Designing a minibinder against RsfS

The binder covers a patch of the ribosomal silencing factor RsfS, from Actinomycetes, where strands meet loops and a helical stretch. Aromatic and aliphatic side chains share this surface with charged ones. The binder, a 69-residue miniprotein, lies against it mainly through its second and third helices. All structures and binding effects described here come from a predictive model, not from experiments.

Target sequence: MTATDRATELVEAAAQAAADKLAHDIIAYDVSDVLAITDAFLLASAPNDRQVKSIVDGIEERLLKTFGTKPVRREGEREGRWVLLDYVDIVVHVQHAEERVFYALERLWKDCPAIPLPEDAAATRGRAAEHAQQERAAEAGVRGGEVS

Starting binder: SKEYLKELLEKAEEQLKKVKDPDYYEVLKKFYERLKKAIDDDEDDDPSGDISPLVSMLKYIIGLLEKEQ

Predicted structure:
């Protein structure tokens, strides 16, 4: 079983909204083979609680504007460290970066296909990988030339 | 309620003994430990809503593992 076209459309719009709000490390998993009702999980993170709330607001606004839909359930919004938005067809998790790393929800979905995302959202994963390479290059003592 | 959360902890504990996949085990263990800490530290019958996404995800994880049996 694969995610429906509806779930894919919601994920794509939500992921773009998260990227527009500068969310980090955006990814979505097709969980339709393991969950009965929900087809997709979308994960996004941010370095502080104000940015988590900004991302959540951006996603809610975009899905309301584009599809006329509101979440049937919202959890964790008061504290701003981990907000869950339940749209039935998809579930969105927006987490503070510390919570994202600690709980490591992606390990639950290691055998689930990733859902392709818009370029801006997909790039948030590429930037994370690129950043790790740059840190290793800097550690090796390689310095770029100075220009004045 | 606190009673419901304790039942959830017991189910999580049962699944920790059965699950063999190290990724599922490690994630489940972190959820279990965090919920147990919230219950032990909070003497109220209703831990705050700030752990609600943790509880919701733990329900999903336990339900998924129970279906495997």

Each step makes one or more swaps in the parent, the best binder so far, and is judged against it. Swaps carry forward only when they improve on the parent.

Step 1. D23A removes an aspartate from the binder's second helix, where it rests against target R107 and K110 and forms salt bridges with both. The variant is predicted to bind far worse. The model cannot place it reliably, probably because alanine has no charge to pair with these basic side chains.

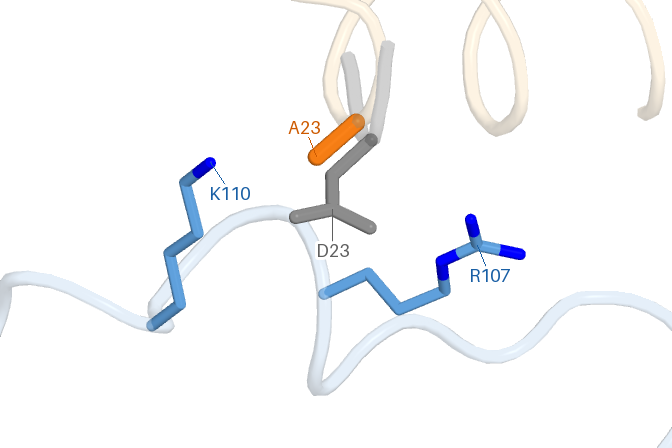
D23A, with the old side chain in gray, the new one in orange and target R107 and K110 in blue. Here and below, any dashes link polar atoms that lie close in one sampled model; the text goes by what most predictions agree on, which may be fewer bonds.

Step 2. D23H puts histidine in place of the same aspartate, the partner of target R107 and K110. The predicted loss is large, and no dependable binding arrangement emerges. Histidine is polar but normally carries no negative charge, which suggests that polarity alone cannot replace the salt bridges.

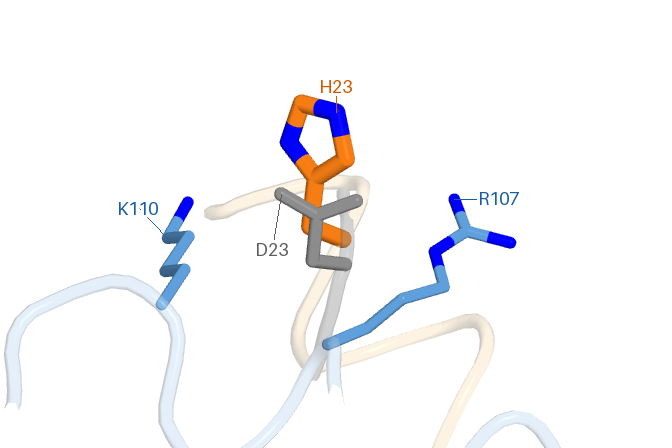
D23H beside target R107 and K110.

Step 3. Y60F takes the hydroxyl off a third-helix tyrosine that lies against target F41. Predicted binding is essentially unchanged, so the parent keeps tyrosine. The new ring still meets F41, and binder K30 picks up a contact with target Y103. In this parent, the hydroxyl appears to add little.

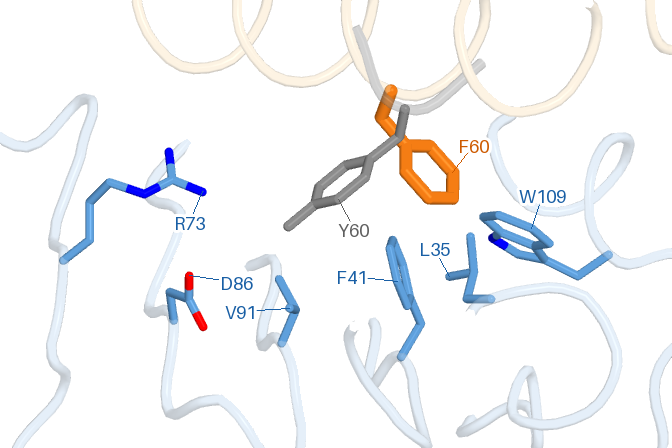
Y60F among target L35, F41, R73 and W109.

Step 4. D50I replaces a third-helix aspartate that sits against target E79, another negative side chain. This variant is predicted to bind better and becomes the parent. I50 meets target W82 and Y103. Elsewhere, binder S52 gains a hydrogen bond to target E75, while binder K30 and M57 reach target Y103 and L105, respectively. The swap probably both relieves charge repulsion and gives the aromatic rings a nonpolar neighbor.

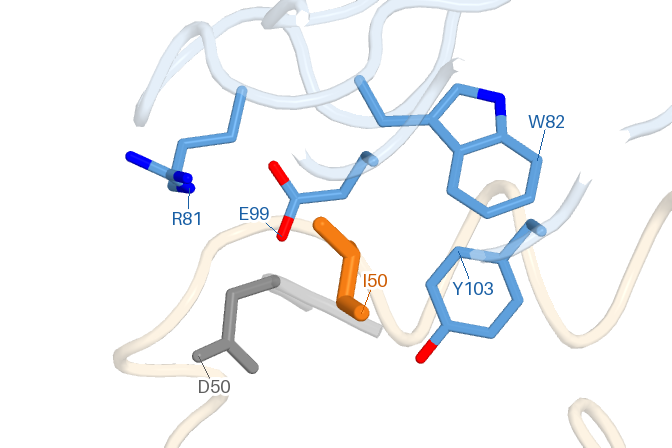
D50I with target R81, W82, E99 and Y103.

Step 5. K30F, G49T and L64K come together. The lysine hydrogen-bonds to the backbone of target F102 and touches F102 and Y103; the loop glycine grazes target G76, E79 and W82; the leucine meets target V34 and W109. By the model, binding is far less likely, and the binder's position is uncertain. A lost hydrogen bond or a charge beside nonpolar residues could be responsible, but the swaps cannot be separated.

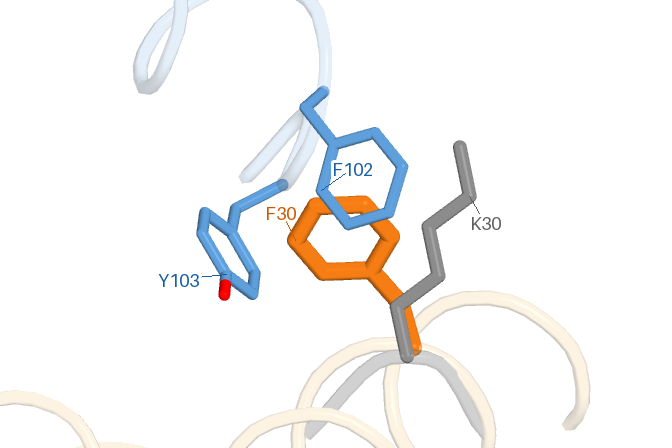
K30F next to target F102 and Y103.

Step 6. P53S changes a third-helix proline nestled against target E75, G76 and W82. A large predicted loss follows, with no convincing placement on the target. Proline offers a compact nonpolar ring and restrains the backbone, and serine may supply too little of either property.

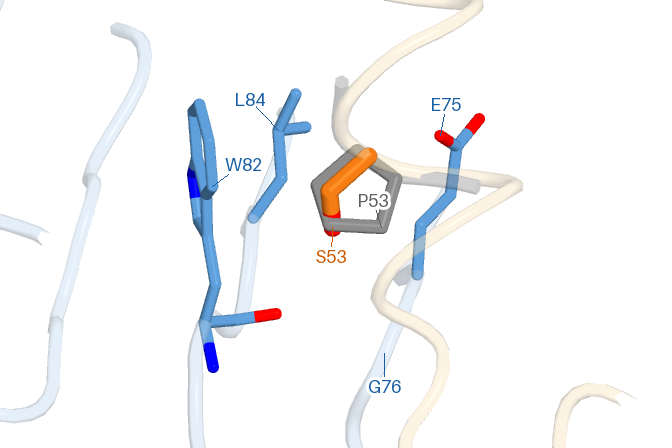
P53S facing target E75, G76, W82 and L84.

Step 7. I50F enlarges the isoleucine that contacts target W82 and Y103. The variant is predicted to bind worse, so I50 stays. Phenylalanine keeps both neighbors and also reaches target E99, so the contacts alone do not explain the loss. A broad ring may simply fit less comfortably than a branched chain.

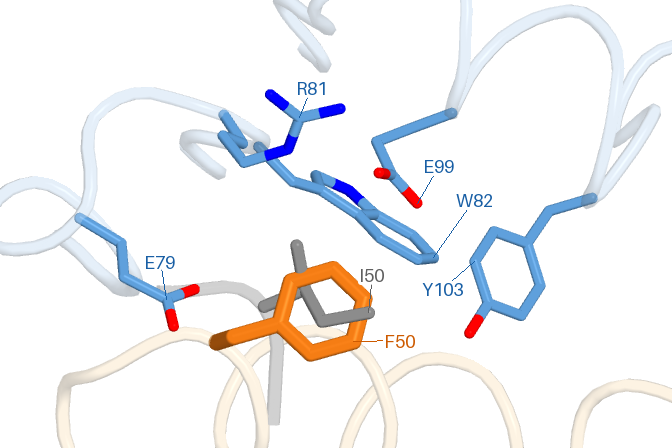
I50F amid target E79, W82, E99 and Y103.

Step 8. D23E, K30L and L64Y alter the aspartate paired with target R107 and K110, the lysine on target F102 and Y103, and the leucine on target V34 and W109. The combination is predicted to bind far worse and yields no trustworthy contacts. Glutamate keeps the charge but extends its reach, and leucine cannot make lysine's side-chain hydrogen bond. Either might matter, though no swap is isolated.

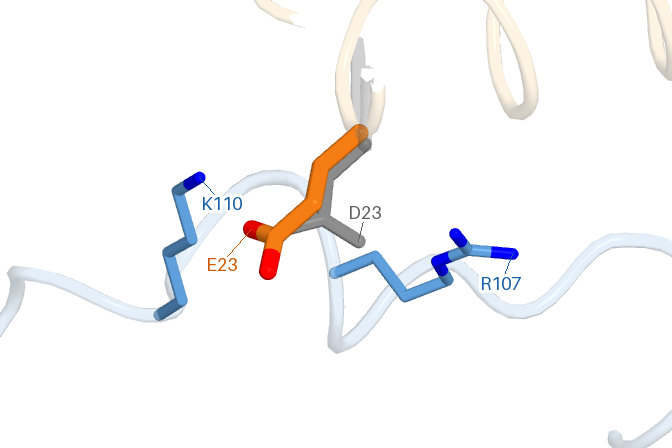
D23E alongside target R107 and K110.

Step 9. I61K puts lysine in place of a third-helix isoleucine resting on target L108. The model finds binding much less likely and settles on no clear arrangement. Burying a charge against leucine would mean shedding water without gaining a partner, a plausible source of the loss.

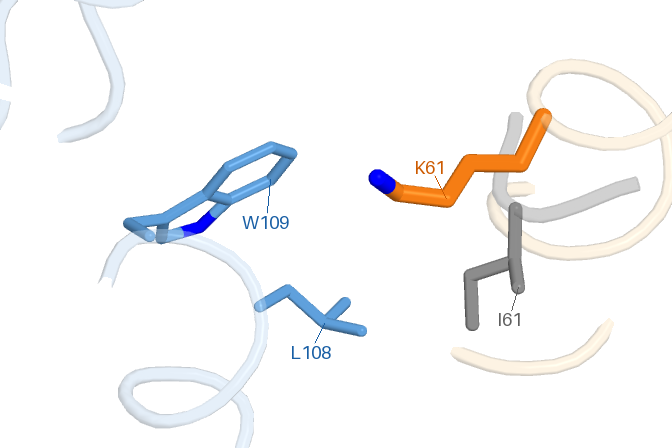
I61K near target L108 and W109.

Step 10. E26K reverses the charge of a second-helix glutamate lying against target R107. The result is a large predicted loss, with the binder's placement unresolved. Although the glutamate makes no modelled salt bridge, a lysine here probably repels the arginine.

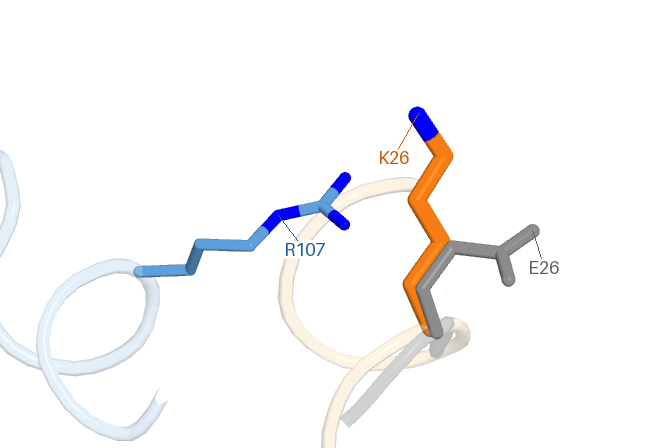
E26K beside target R107.

Step 11. F31M, G49S and P53V are combined. The second-helix phenylalanine sits among target W82, Y103 and L105, the glycine brushes target G76, E79 and W82, and the proline meets target E75, G76 and W82. Predicted binding is far worse, and no reliable complex forms in the model. Disturbed packing around W82 is a reasonable guess, since all the swaps border it.

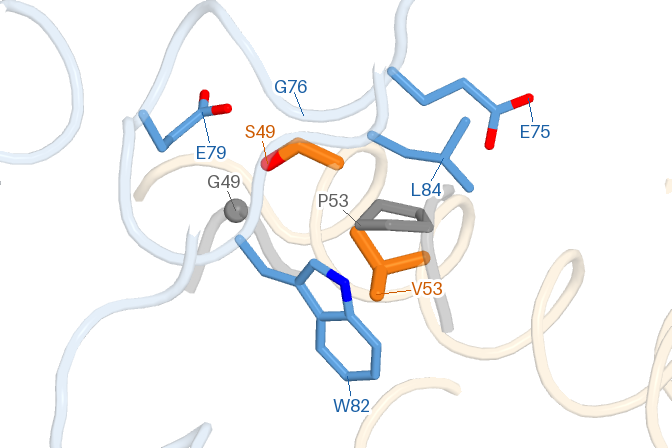
P53V and G49S with target E75, G76, E79 and W82.

Step 12. G49V adds a branched side chain to the loop glycine that skims target G76, E79 and W82. This is a predicted loss. Valine finds no lasting contact, binder I50 leaves target W82 and Y103, and binder K30 also leaves Y103. Binder R34 gains a salt bridge to target E99, a hydrogen bond to Y103 and contact with F102, apparently without compensating. Valine may reshape the loop and displace its neighbor.

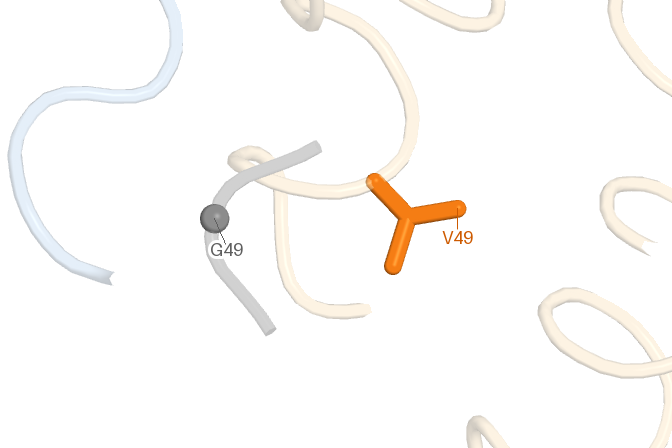
G49V, with no target residue near enough to be drawn.

Step 13. K30E, D46A and G49A replace the lysine bonded to target F102's backbone, a loop aspartate grazing target E79, and the glycine lightly touching target G76, E79 and W82. Binding becomes far less likely by the model, which cannot position the variant with confidence. Glutamate cannot donate lysine's hydrogen bond, although the loop swaps may contribute too.

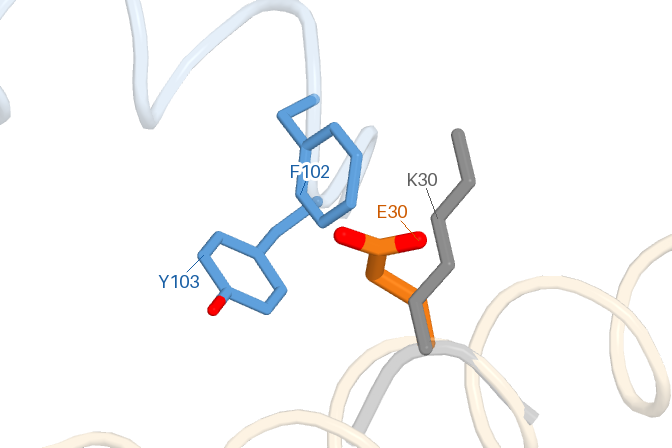
K30E facing target F102 and Y103.

Step 14. R34L exchanges a second-helix arginine that leans on target Y103 for leucine. The variant is predicted to bind much worse, without a well-defined complex. Arginine's length or charge may matter, but its modest contact does not explain so large an effect.

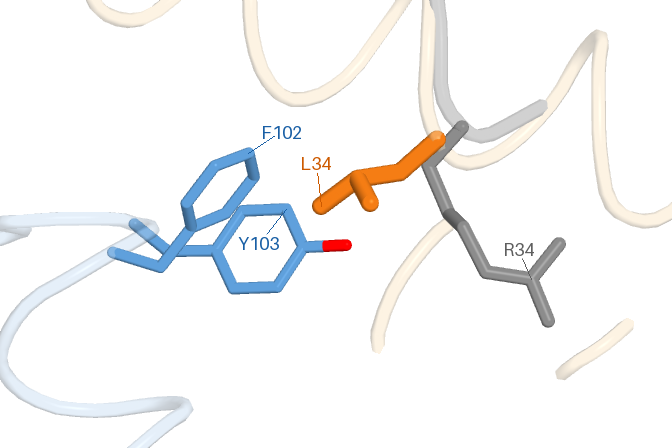
R34L near target F102 and Y103.

Step 15. S48G, S56T and L64Y change a loop serine brushing target E79 and R81, a third-helix serine hydrogen-bonded to target R73 and E75, and the leucine on target V34 and W109. Together they give a predicted gain, and all pass into the new parent. G48 remains peripheral, T56 keeps the bond to target E75 and adds contact with L84, and Y64 lies on target V34. Binder Y24 gains a hydrogen bond to target L108's backbone, while binder R34 leaves target Y103 and binder P53 leaves target E75 and G76. Threonine's extra methyl may improve packing, but the credit belongs to the set.

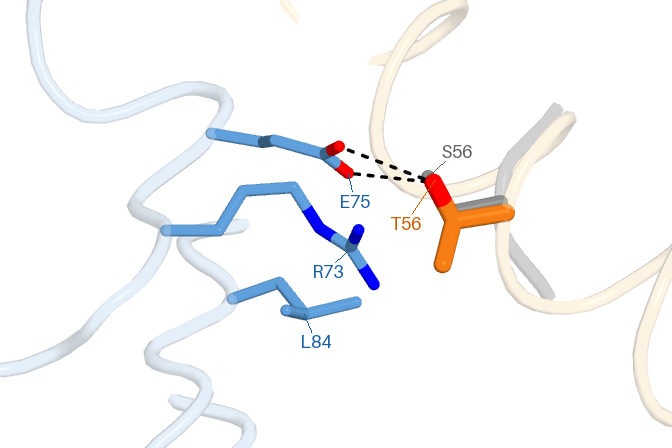
S56T with target R73, E75 and L84.

Step 16. D23Y brings tyrosine to the position that forms salt bridges with target R107 and K110. Predicted binding is worse. The ring touches both residues, but the bridges vanish, suggesting that contact cannot substitute for charge. Binder E26 also loses target R107, and binder Y60 loses a hydrogen bond to target R73, though binder P53 regains target E75.

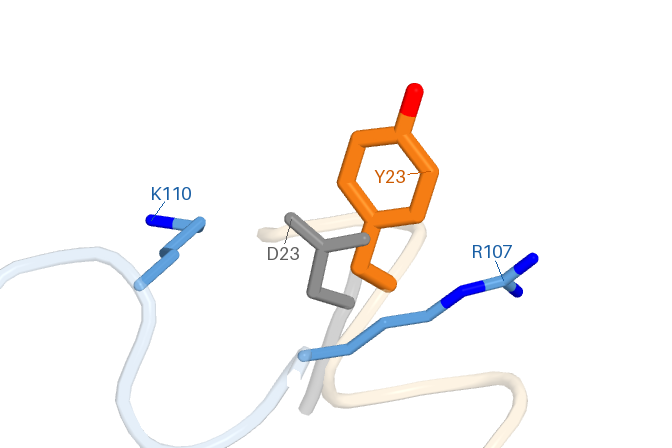
D23Y next to target R107 and K110.

Step 17. P22G, G48N and P53W replace a proline grazing target R107, the glycine skimming target E79 and R81, and the proline now seated on target W82 and L84. The predicted loss is large. N48 meets target R81, and W53 reaches target W82, H93, Q95 and Y103, hydrogen-bonding to H93. However, the binder shifts, and its F31 and I50 lose target W82. Tryptophan's bulk may force this move, though it is not tested alone.

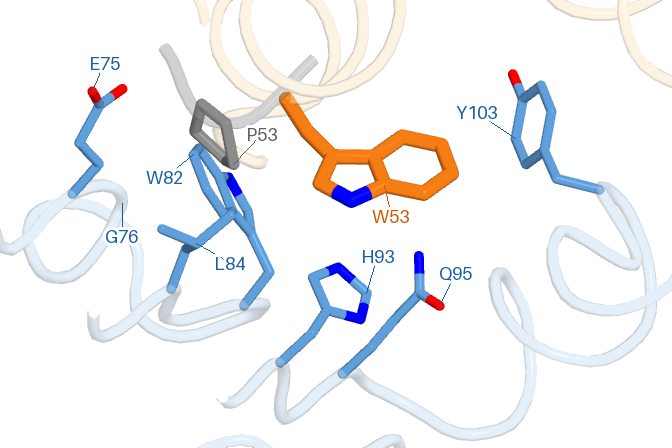
P53W among target W82, H93, Q95 and Y103.

Step 18. P22Y, V27Y and M57F introduce aromatic rings. The proline only brushes target R107, the valine contacts target R107 and L108, and the methionine lies among target F41, W82, H93 and W109. By the model, this variant is far less likely to bind, and its placement is unreliable. Crowding at binder position 27 or 57 is a possible cause.

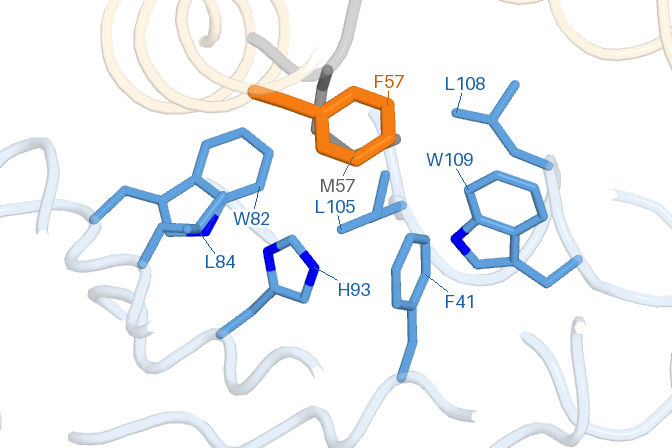
M57F amid target F41, W82, H93 and W109.

Step 19. D21E, D23H and Y60F alter a loop aspartate paired with target K110, the aspartate bridging target R107 and K110, and the tyrosine that now touches target L35, I37 and F41 and hydrogen-bonds to R73. A large predicted loss results, leaving no dependable contacts. D23H was damaging alone in step 2 and is the likeliest cause, though the others may contribute.

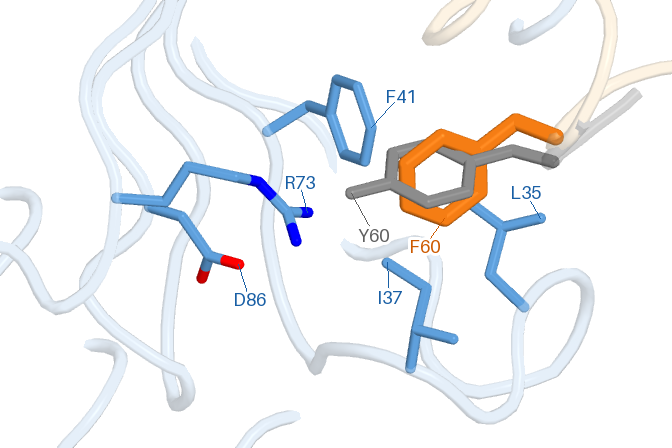
Y60F with target L35, I37, F41 and R73.

The best design is the parent from step 15, carrying S48G, D50I, S56T and L64Y. It is predicted to bind far better than the starting binder, and the model is confident of its interface.

Final binder: SKEYLKELLEKAEEQLKKVKDPDYYEVLKKFYERLKKAIDDDEDDDPGGIISPLVTMLKYIIGYLEKEQ

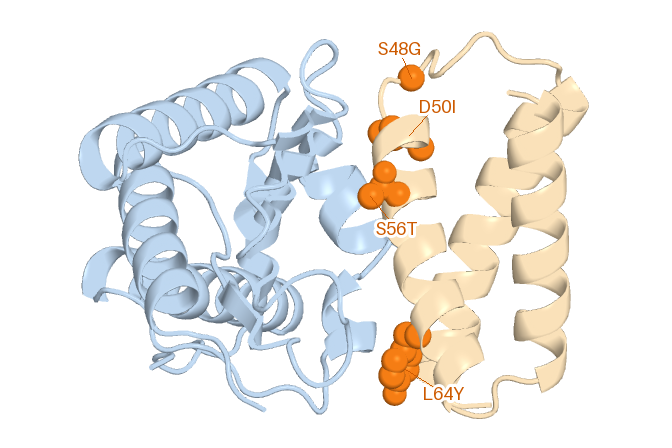
The final complex, with the target in pale blue, the binder in pale orange and side chains changed from the start as orange spheres.

The predictions favor a closely fitted nonpolar center over target F41, W82, Y103 and L108, supplied by binder V27, F31, P53, L54, M57, Y60 and I61. Single swaps support proline at 53 and a nonpolar residue at 61, while either aromatic ring tried serves at 60 in the starting binder. At 50, isoleucine is preferred to aspartate or phenylalanine. Binder G48, T56 and Y64 are favored as a group.

Around that center, the predictions favor acidic binder residues facing target R107 and K110, especially D23 and E26, along with arginine at 34 and glycine at 49. Binder K30 and its hydrogen bond to the target backbone look worth keeping, although it was only changed in combinations. The model argues against removing or reversing those negative charges, placing lysine against target L108, and adding bulk around target W82, even when the larger side chain makes new contacts.